# Nanobody substitutions against arsenate reductase

The target is arsenate reductase from Bacteroidota.

Target sequence: MIFANTDKEITLIYNSDDHIGQQIMAYAQTENIPIHDIDLKHRTLTPTQWAELASRIQVHVRELVNTESPNFSHKFGQVDQFSDEDWLKLLAHNPNILKAPIVMKGDKVSMMSNPQEMLYFVK

Starting nanobody, numbered sequentially: QLQLVESGGGLVQPGGSLRLSCEASGSTFSIYDMAWYRQAPGKQRELVAWIFTSGSKLYADSVKGRFTISRDNAKNTVYLQMNSLRPEDTAIYYCAAERATDYEYYTHWGKGTPVTVSS

Computed backbone of the complex, before any changes:
Amino acid sequence: MIFANTDKEITLIYNSDDHIGQQIMAYAQTENIPIHDIDLKHRTLTPTQWAELASRIQVHVRELVNTESPNFSHKFGQVDQFSDEDWLKLLAHNPNILKAPIVMKGDKVSMMSNPQEMLYFVK
Amino acid sequence: QLQLVESGGGLVQPGGSLRLSCEASGSTFSIYDMAWYRQAPGKQRELVAWIFTSGSKLYADSVKGRFTISRDNAKNTVYLQMNSLRPEDTAIYYCAAERATDYEYYTHWGKGTPVTVSS
Repeated sequence: MIFANTDKEITLIYNSDDHIGQQIMAYAQTENIPIHDIDLKHRTLTPTQWAELASRIQVHVRELVNTESPNFSHKFGQVDQFSDEDWLKLLAHNPNILKAPIVMKGDKVSMMSNPQEMLYFVK
Repeated sequence: QLQLVESGGGLVQPGGSLRLSCEASGSTFSIYDMAWYRQAPGKQRELVAWIFTSGSKLYADSVKGRFTISRDNAKNTVYLQMNSLRPEDTAIYYCAAERATDYEYYTHWGKGTPVTVSS
């Protein structure tokens, strides 16, 4: 409901200044793959939308966040023990801590930390 | 409509302390995550501390161990206790109230209270 399930295009959820997301966009453009991008620099997703993504990827919500990245560690350091709801709220407010871009096509949803996975994902 | 009024800012020497308050009115305070942000001249606004409706707290690494955020839902007030202040803490401090529905995200901002740490 919150995210449309379509096999006609790829939905990419990413930060547009992130290297991996840029490579996924470039791959889709070069291969003429229809893509709908959600650039987190310009759009805020809610905690409920992040929870749906975590559920569809089949990971715990804290696995969406890279707590060891400079975007997180230099900004926040060590955090207290958070509930899943607290993690969702943190991610909604600070989407640049997202571990990897999220790609969706139909029922397939994946965190894509390696752009070469696009070759397999779109088949 | 939620309104936020900050107070407690001022001039203080390095090593000193200040306590900021932010009083909310016009809506149910307890459903908001509350935060303090700051903005120094020529710099981007940055998160200082966050307190969720759950009571969980998050601090910017630069203030951890020196600043404490707390909230009193009965008084519709969020506080920032600032100890061991440094010149780099000089900024306008903003209170923010943040809430999301399933589809929309809302941030309400106070007008800010200036803090100057000067030797």

Nothing here is measured; all structures and binding effects are computational predictions.

## CDR2 and the target's phenylalanines

What do the binder substitutions D33→S and L58→D do to complex formation? D33 forms a salt bridge with target K89, and L58 rests against target F76 and F82. The complex is predicted to be strongly disfavoured, with no reliable pose. Losing a charge pair and putting a carboxylate beside aromatic rings could both hurt.

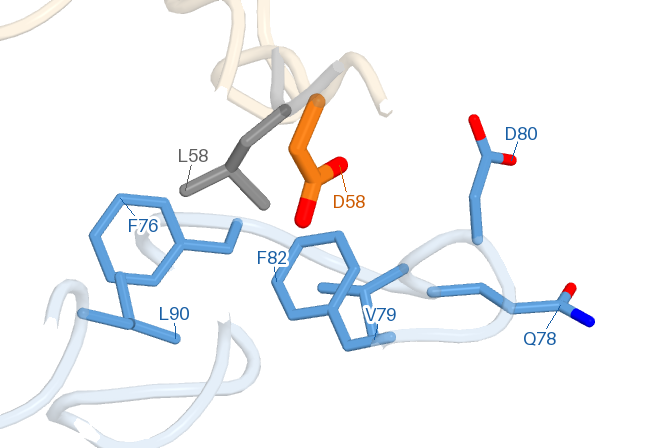
L58→D overlaid on the earlier pose, with the old side chain gray, the new one orange, and target residues including F76 and F82 blue. These views use one predicted model apiece and draw its polar contacts as dashes; the text follows the consensus of the predictions, so the two can differ.

After K57→V and E104→V, does the nanobody bind more or less avidly? The old residues only graze target F82 and T46, respectively. Apparently neither: predicted binding is about the same. The valines are just as peripheral, which probably explains it.

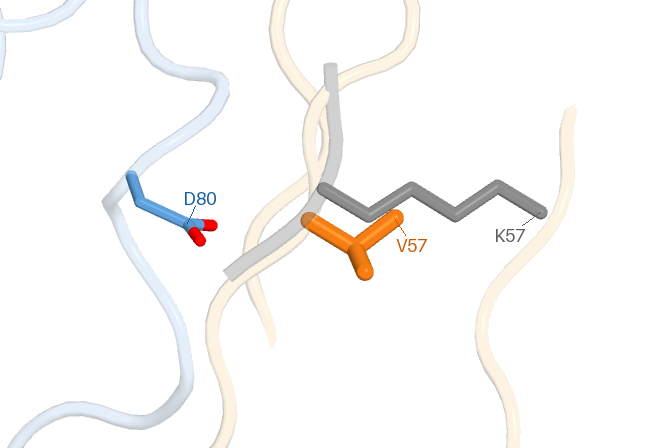
K57→V near target D80.

Do W50→T and Y59→I improve, impair or maintain binding? W50 lies against target K89, L90 and H93, while Y59 brushes target K75 and F76. They likely maintain it, by prediction, and the starting design stays. T50 has no lasting contact and I59 only skims target F76, so the tryptophan seems more dispensable than its contacts suggest.

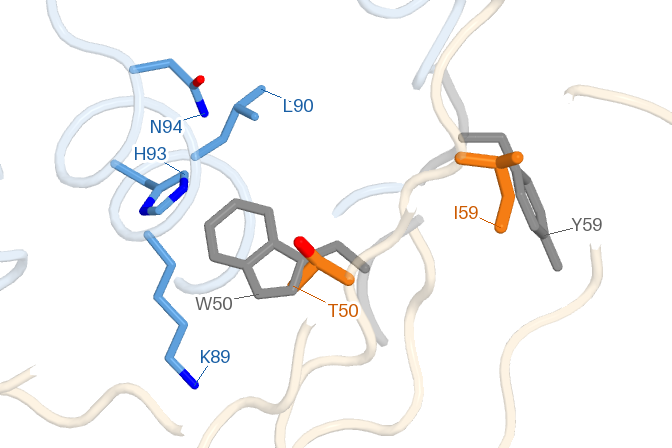
W50→T and Y59→I, with target K89, L90 and H93.

Weaker or stronger with K57→T and L58→A? K57 grazes target F82, and L58 presses on target F76 and F82. Weaker, the prediction says, and no dependable pose emerges. Since position 57 tolerates valine, the likelier cause is alanine falling short of the rings.

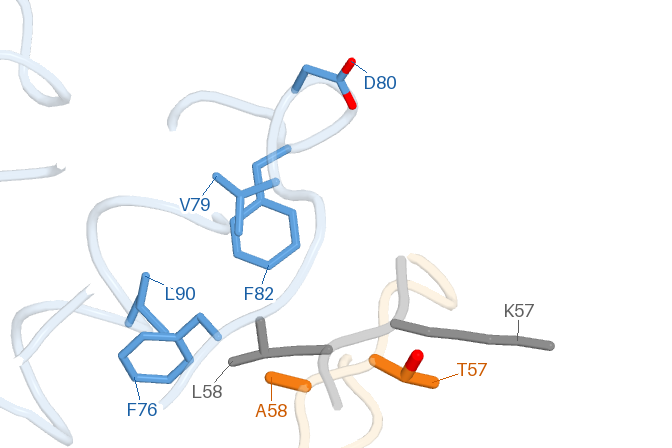
L58→A and K57→T, with target F76, F82 and L90.

## CDR3 around target H93

What happens with Y105→N and Y106→S? Y105 touches target T44 and H93 and hydrogen bonds to the latter; Y106 has no stable contact. Predicted binding increases, making this the best design so far. N105 keeps the T44 contact and the H93 bond, and adds a bond to the backbone of target A92.

The pose also shifts. Binder F52, L58 and R99 gain contacts with target L90, F72 and H93, respectively, while binder W50 leaves target K89, and binder A100 and D102 lose contacts with target T46. Smaller side chains may let the loop settle differently, though neither substitution can be credited alone.

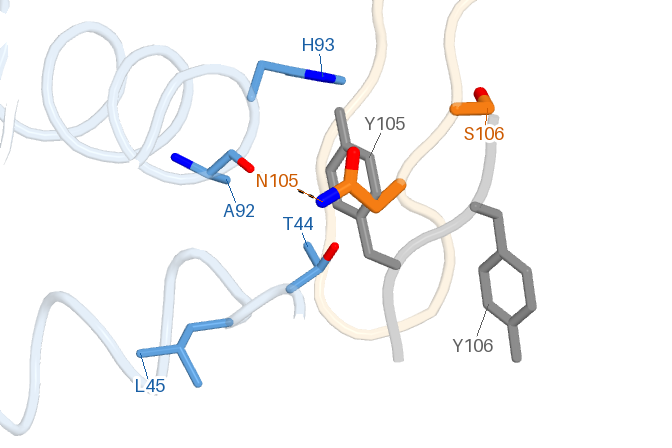
Y105→N and Y106→S, with target T44, A92 and H93.

True or false: Y59→D and A100→L strengthen binding? Y59's backbone bonds to target S73; A100 touches target P47 and H93, bonding to the latter through its backbone. False: modelled binding is essentially unchanged, and neither is kept. In a shifted pose, L100 also reaches target T44 and A92, but binder positions 59, 99, 100 and 102 lose hydrogen bonds. Gains and losses may cancel.

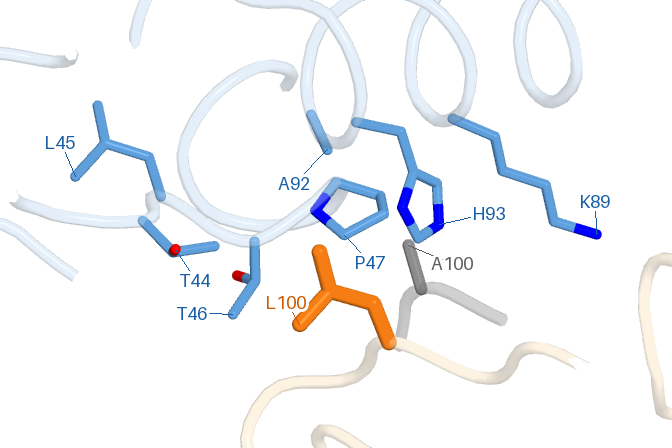
A100→L among target T44, P47, A92 and H93.

How do S56→V and A100→Y affect complex formation? S56 touches target F82 and bonds to target D86, while A100 sits against target P47 and H93. The complex is predicted to be heavily disfavoured, and its pose is uncertain. A branched valine or a bulky tyrosine might crowd the interface.

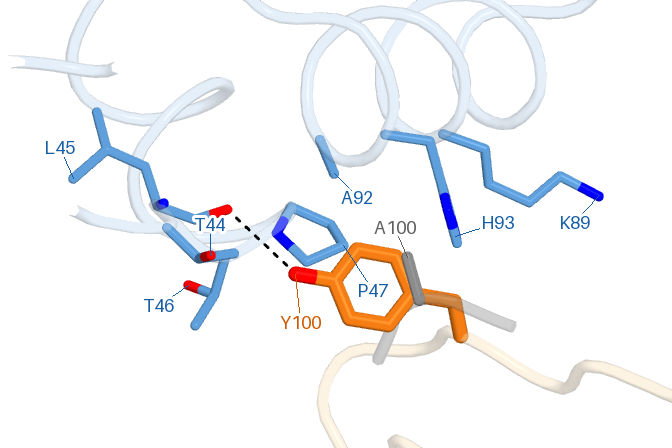
A100→Y, with target P47, A92 and H93.

## Aromatic and polar contacts across the loops

Is binding more or less avid after F52→H and K57→Y? F52 nestles against target F82, D86 and L90, while K57 hardly reaches target F82. Far less avid, the prediction suggests, with no trustworthy pose. The more polar histidine probably suits this largely greasy patch poorly, although the tyrosine may contribute.

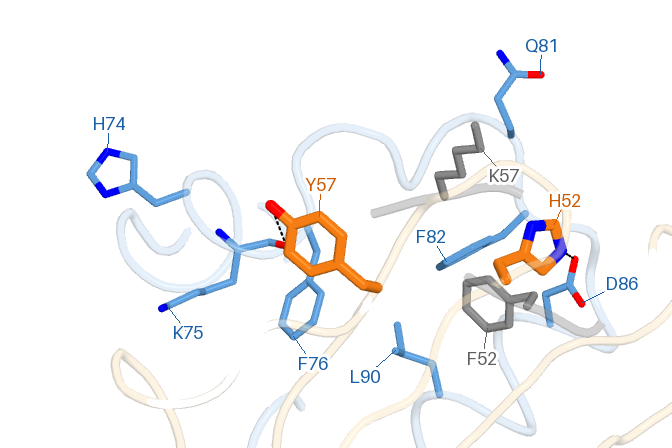
F52→H and K57→Y, with target F82, D86 and L90.

Should R99→L and D102→N improve, impair or maintain binding? R99's backbone bonds to target H93, and D102 bonds to the side chain and backbone of target T48. They are expected to impair it greatly, leaving no clear pose. Asparagine may accept those bonds less well than aspartate, or leucine may disturb the loop.

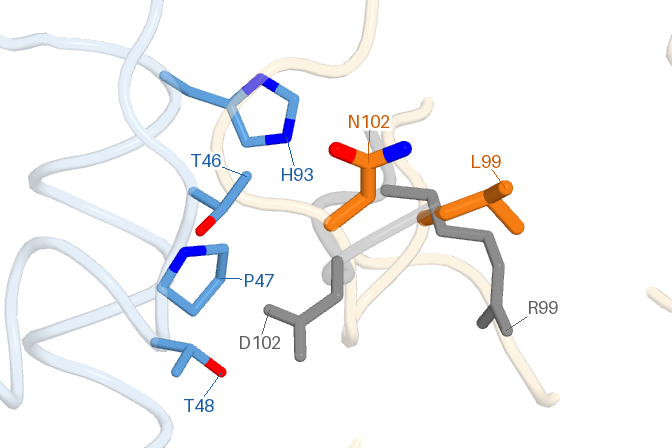
D102→N and R99→L overlaid on the earlier pose, with target T48 and H93.

Is the binder weaker or stronger with F52→D and T107→V? F52 contacts target F82, D86 and L90; T107 just brushes target H93. Much weaker, as computed, with no settled pose. Aspartate removes the ring and brings negative charge near target D86, a plausible double penalty.

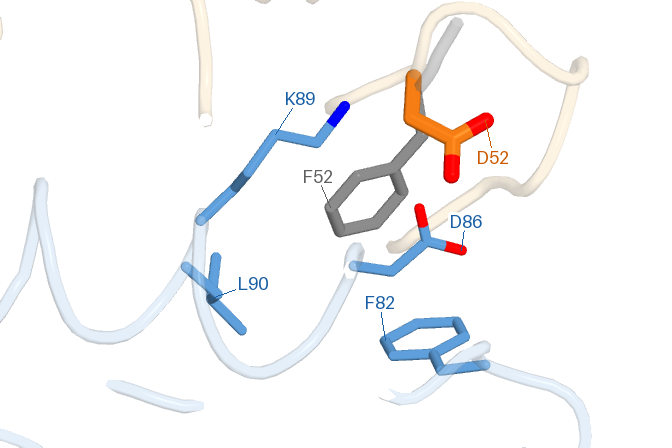
F52→D overlaid on the earlier pose, with target F82, D86 and L90.

What happens if we introduce S56→T and Y59→H? S56 touches target F82 and bonds to target D86, and Y59's backbone bonds to target S73. Predicted binding decreases. H59 keeps its backbone bond and T56 still touches target F82, but neither T56 nor binder S54 bonds to target D86. Binder D102 also loses a bond to target T48. As with valine, branching at 56 may fit badly.

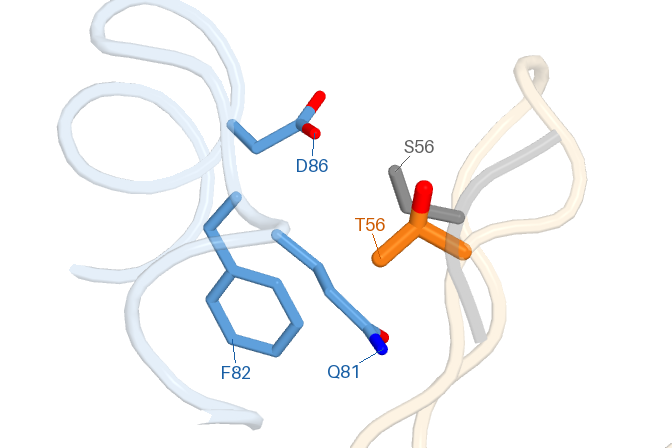
S56→T beside target Q81, F82 and D86.

Is it true that D33→Y and E98→S strengthen binding? D33 pairs with target K89, and E98 touches and hydrogen bonds to target H93. False: predicted binding gets far weaker, and the pose is unresolved. Both rounds that remove D33 fare badly, which points to the salt bridge without isolating it.

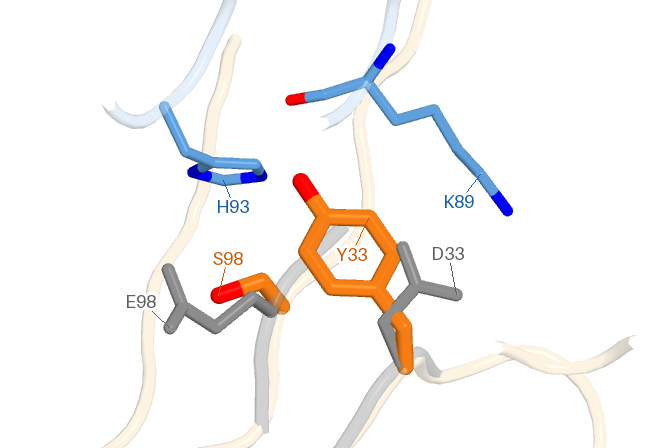
D33→Y and E98→S overlaid on the earlier pose, with target K89 and H93.

Do T53→V and D102→Y favour or disfavour the complex? T53 hydrogen bonds to target K89, and D102 to target T48. Complex formation is predicted to be disfavoured, with no reliable geometry. Valine lacks threonine's hydroxyl, and tyrosine is probably too long to stand in for aspartate.

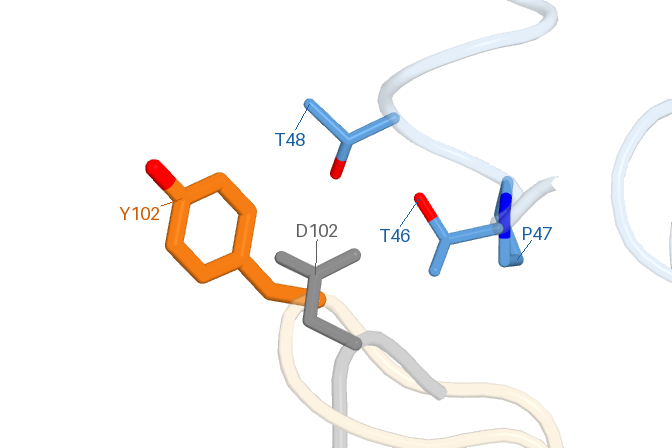
D102→Y beside target T46, P47 and T48.

## The surfaces around target F82 and H93

After S56→G and E98→L, is binding more or less avid? S56 touches target F82 and bonds to target D86; E98 touches and bonds to target H93. More avid, it seems from the prediction, and both substitutions join the best design so far. Both hydrogen bonds disappear: G56 only grazes target F82, and L98 leans on target H93. Glycine may ease the CDR2 turn, or leucine may be cheaper to bury than glutamate.

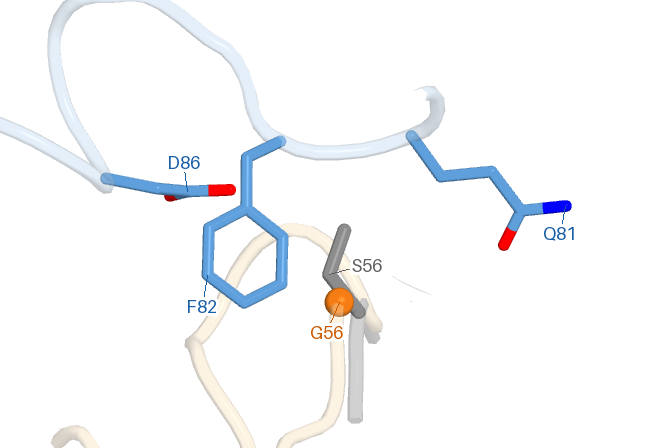
S56→G beside target Q81, F82 and D86.

Will A100→L and T101→H improve, impair or maintain binding? A100 now rests on target H93, and T101 skims target T46 and P47. They likely impair it, as modelled. L100 adds contacts with target T44, P47 and A92, but binder W50, D102 and N105 each lose an interaction. Leucine appeared earlier in a neutral pair, so the histidine or the changed background may be responsible.

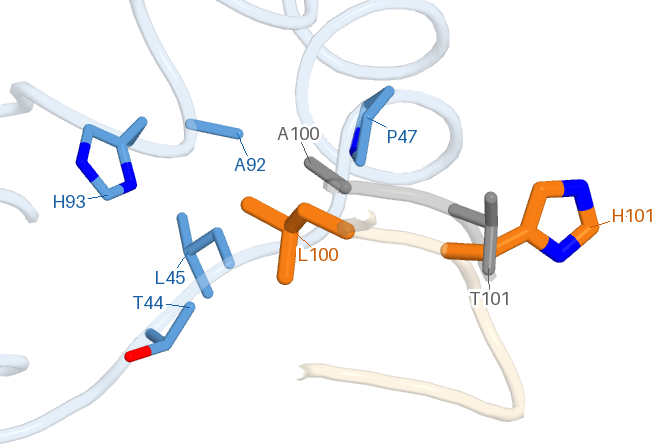
A100→L and T101→H, with target T44, P47, A92 and H93.

Weaker or stronger with L58→I and N105→I? L58 now touches target S73, F82 and L90, while N105 touches target T44 and bonds to target A92 and H93. Stronger, by prediction, and this becomes the best design so far. I58 fits against target F76, F82 and L90, and I105 against target T44, T46 and A92. Better nonpolar packing at either site may outweigh the lost bonds.

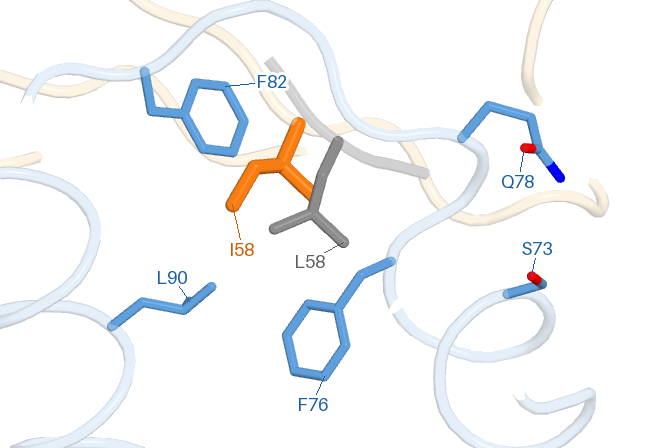
L58→I among target F76, F82 and L90.

What becomes of binding with S54→H and I105→M? S54 bonds to target D86, and I105 contacts target T44, T46 and A92. Computed binding decreases. H54 keeps the bond and adds packing on target F82 and D86, but M105 retains only target A92. The pose shifts, making some new contacts while costing binder D33 its packing on target K89, binder T53 its bond there, and binder L47 its contact with target F76. Those losses may dominate.

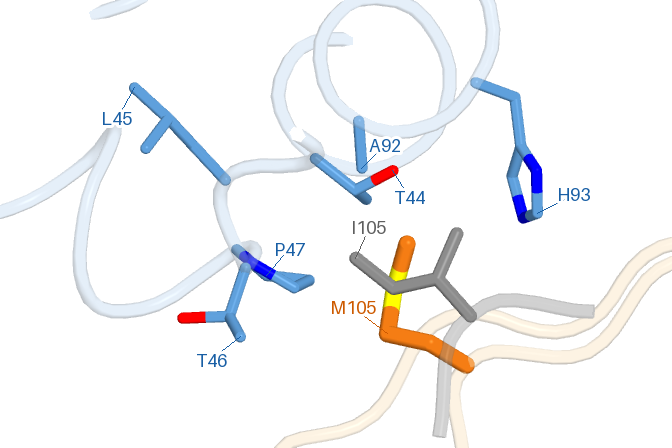
I105→M, with target T44, T46 and A92.

True or false: I58→P and L98→D strengthen binding? I58 sits against target F76, F82 and L90, and L98 against target H93. False: binding is predicted to get much weaker. D98 gains a bond to target H93, but binder P58 and F52 both lack packing on target F82, and binder L47 and W50 leave target F76 and L90. Proline may distort the strand, and burying aspartate may add a cost.

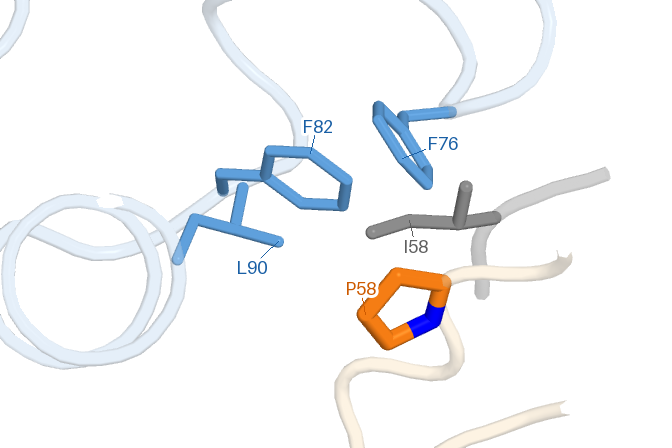
I58→P among target F76, F82 and L90.

## The whole interface

The best design overall carries S56→G, L58→I, E98→L, Y105→I and Y106→S. It is predicted to bind far better than the start, with moderate confidence in its modelled interface.

Final sequence: QLQLVESGGGLVQPGGSLRLSCEASGSTFSIYDMAWYRQAPGKQRELVAWIFTSGGKIYADSVKGRFTISRDNAKNTVYLQMNSLRPEDTAIYYCAALRATDYEISTHWGKGTPVTVSS

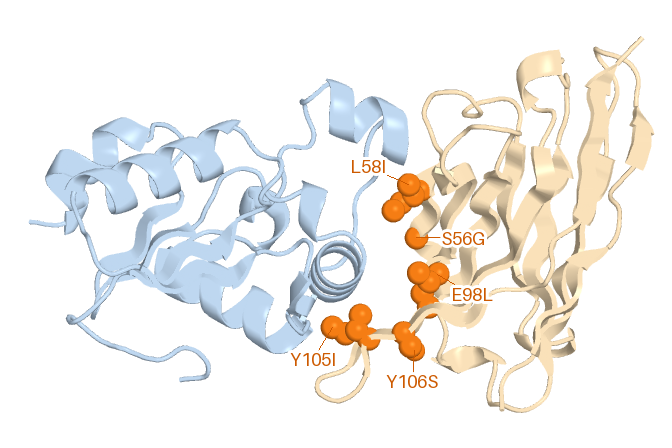
The final complex, with the target pale blue, the binder pale orange and side chains that differ from the start as orange spheres.

The predictions favour hydrophobic cover for target F76, F82 and L90, with phenylalanine at binder position 52 and isoleucine or leucine at 58. In CDR3, they favour binder L98 against target H93 and binder I105 against target T44, T46 and A92. Polar contacts surround this packing: binder D33 and T53 meet target K89, binder S54 meets target D86, and binder D102 meets target T48. Small residues suffice at binder positions 56 and 100.

Because substitutions come in pairs, each preference is an inference. Still, the predictions argue against polar replacements at binder position 52, charge, alanine or proline at 58, branching at 56, and giving up the aspartates at 33 and 102.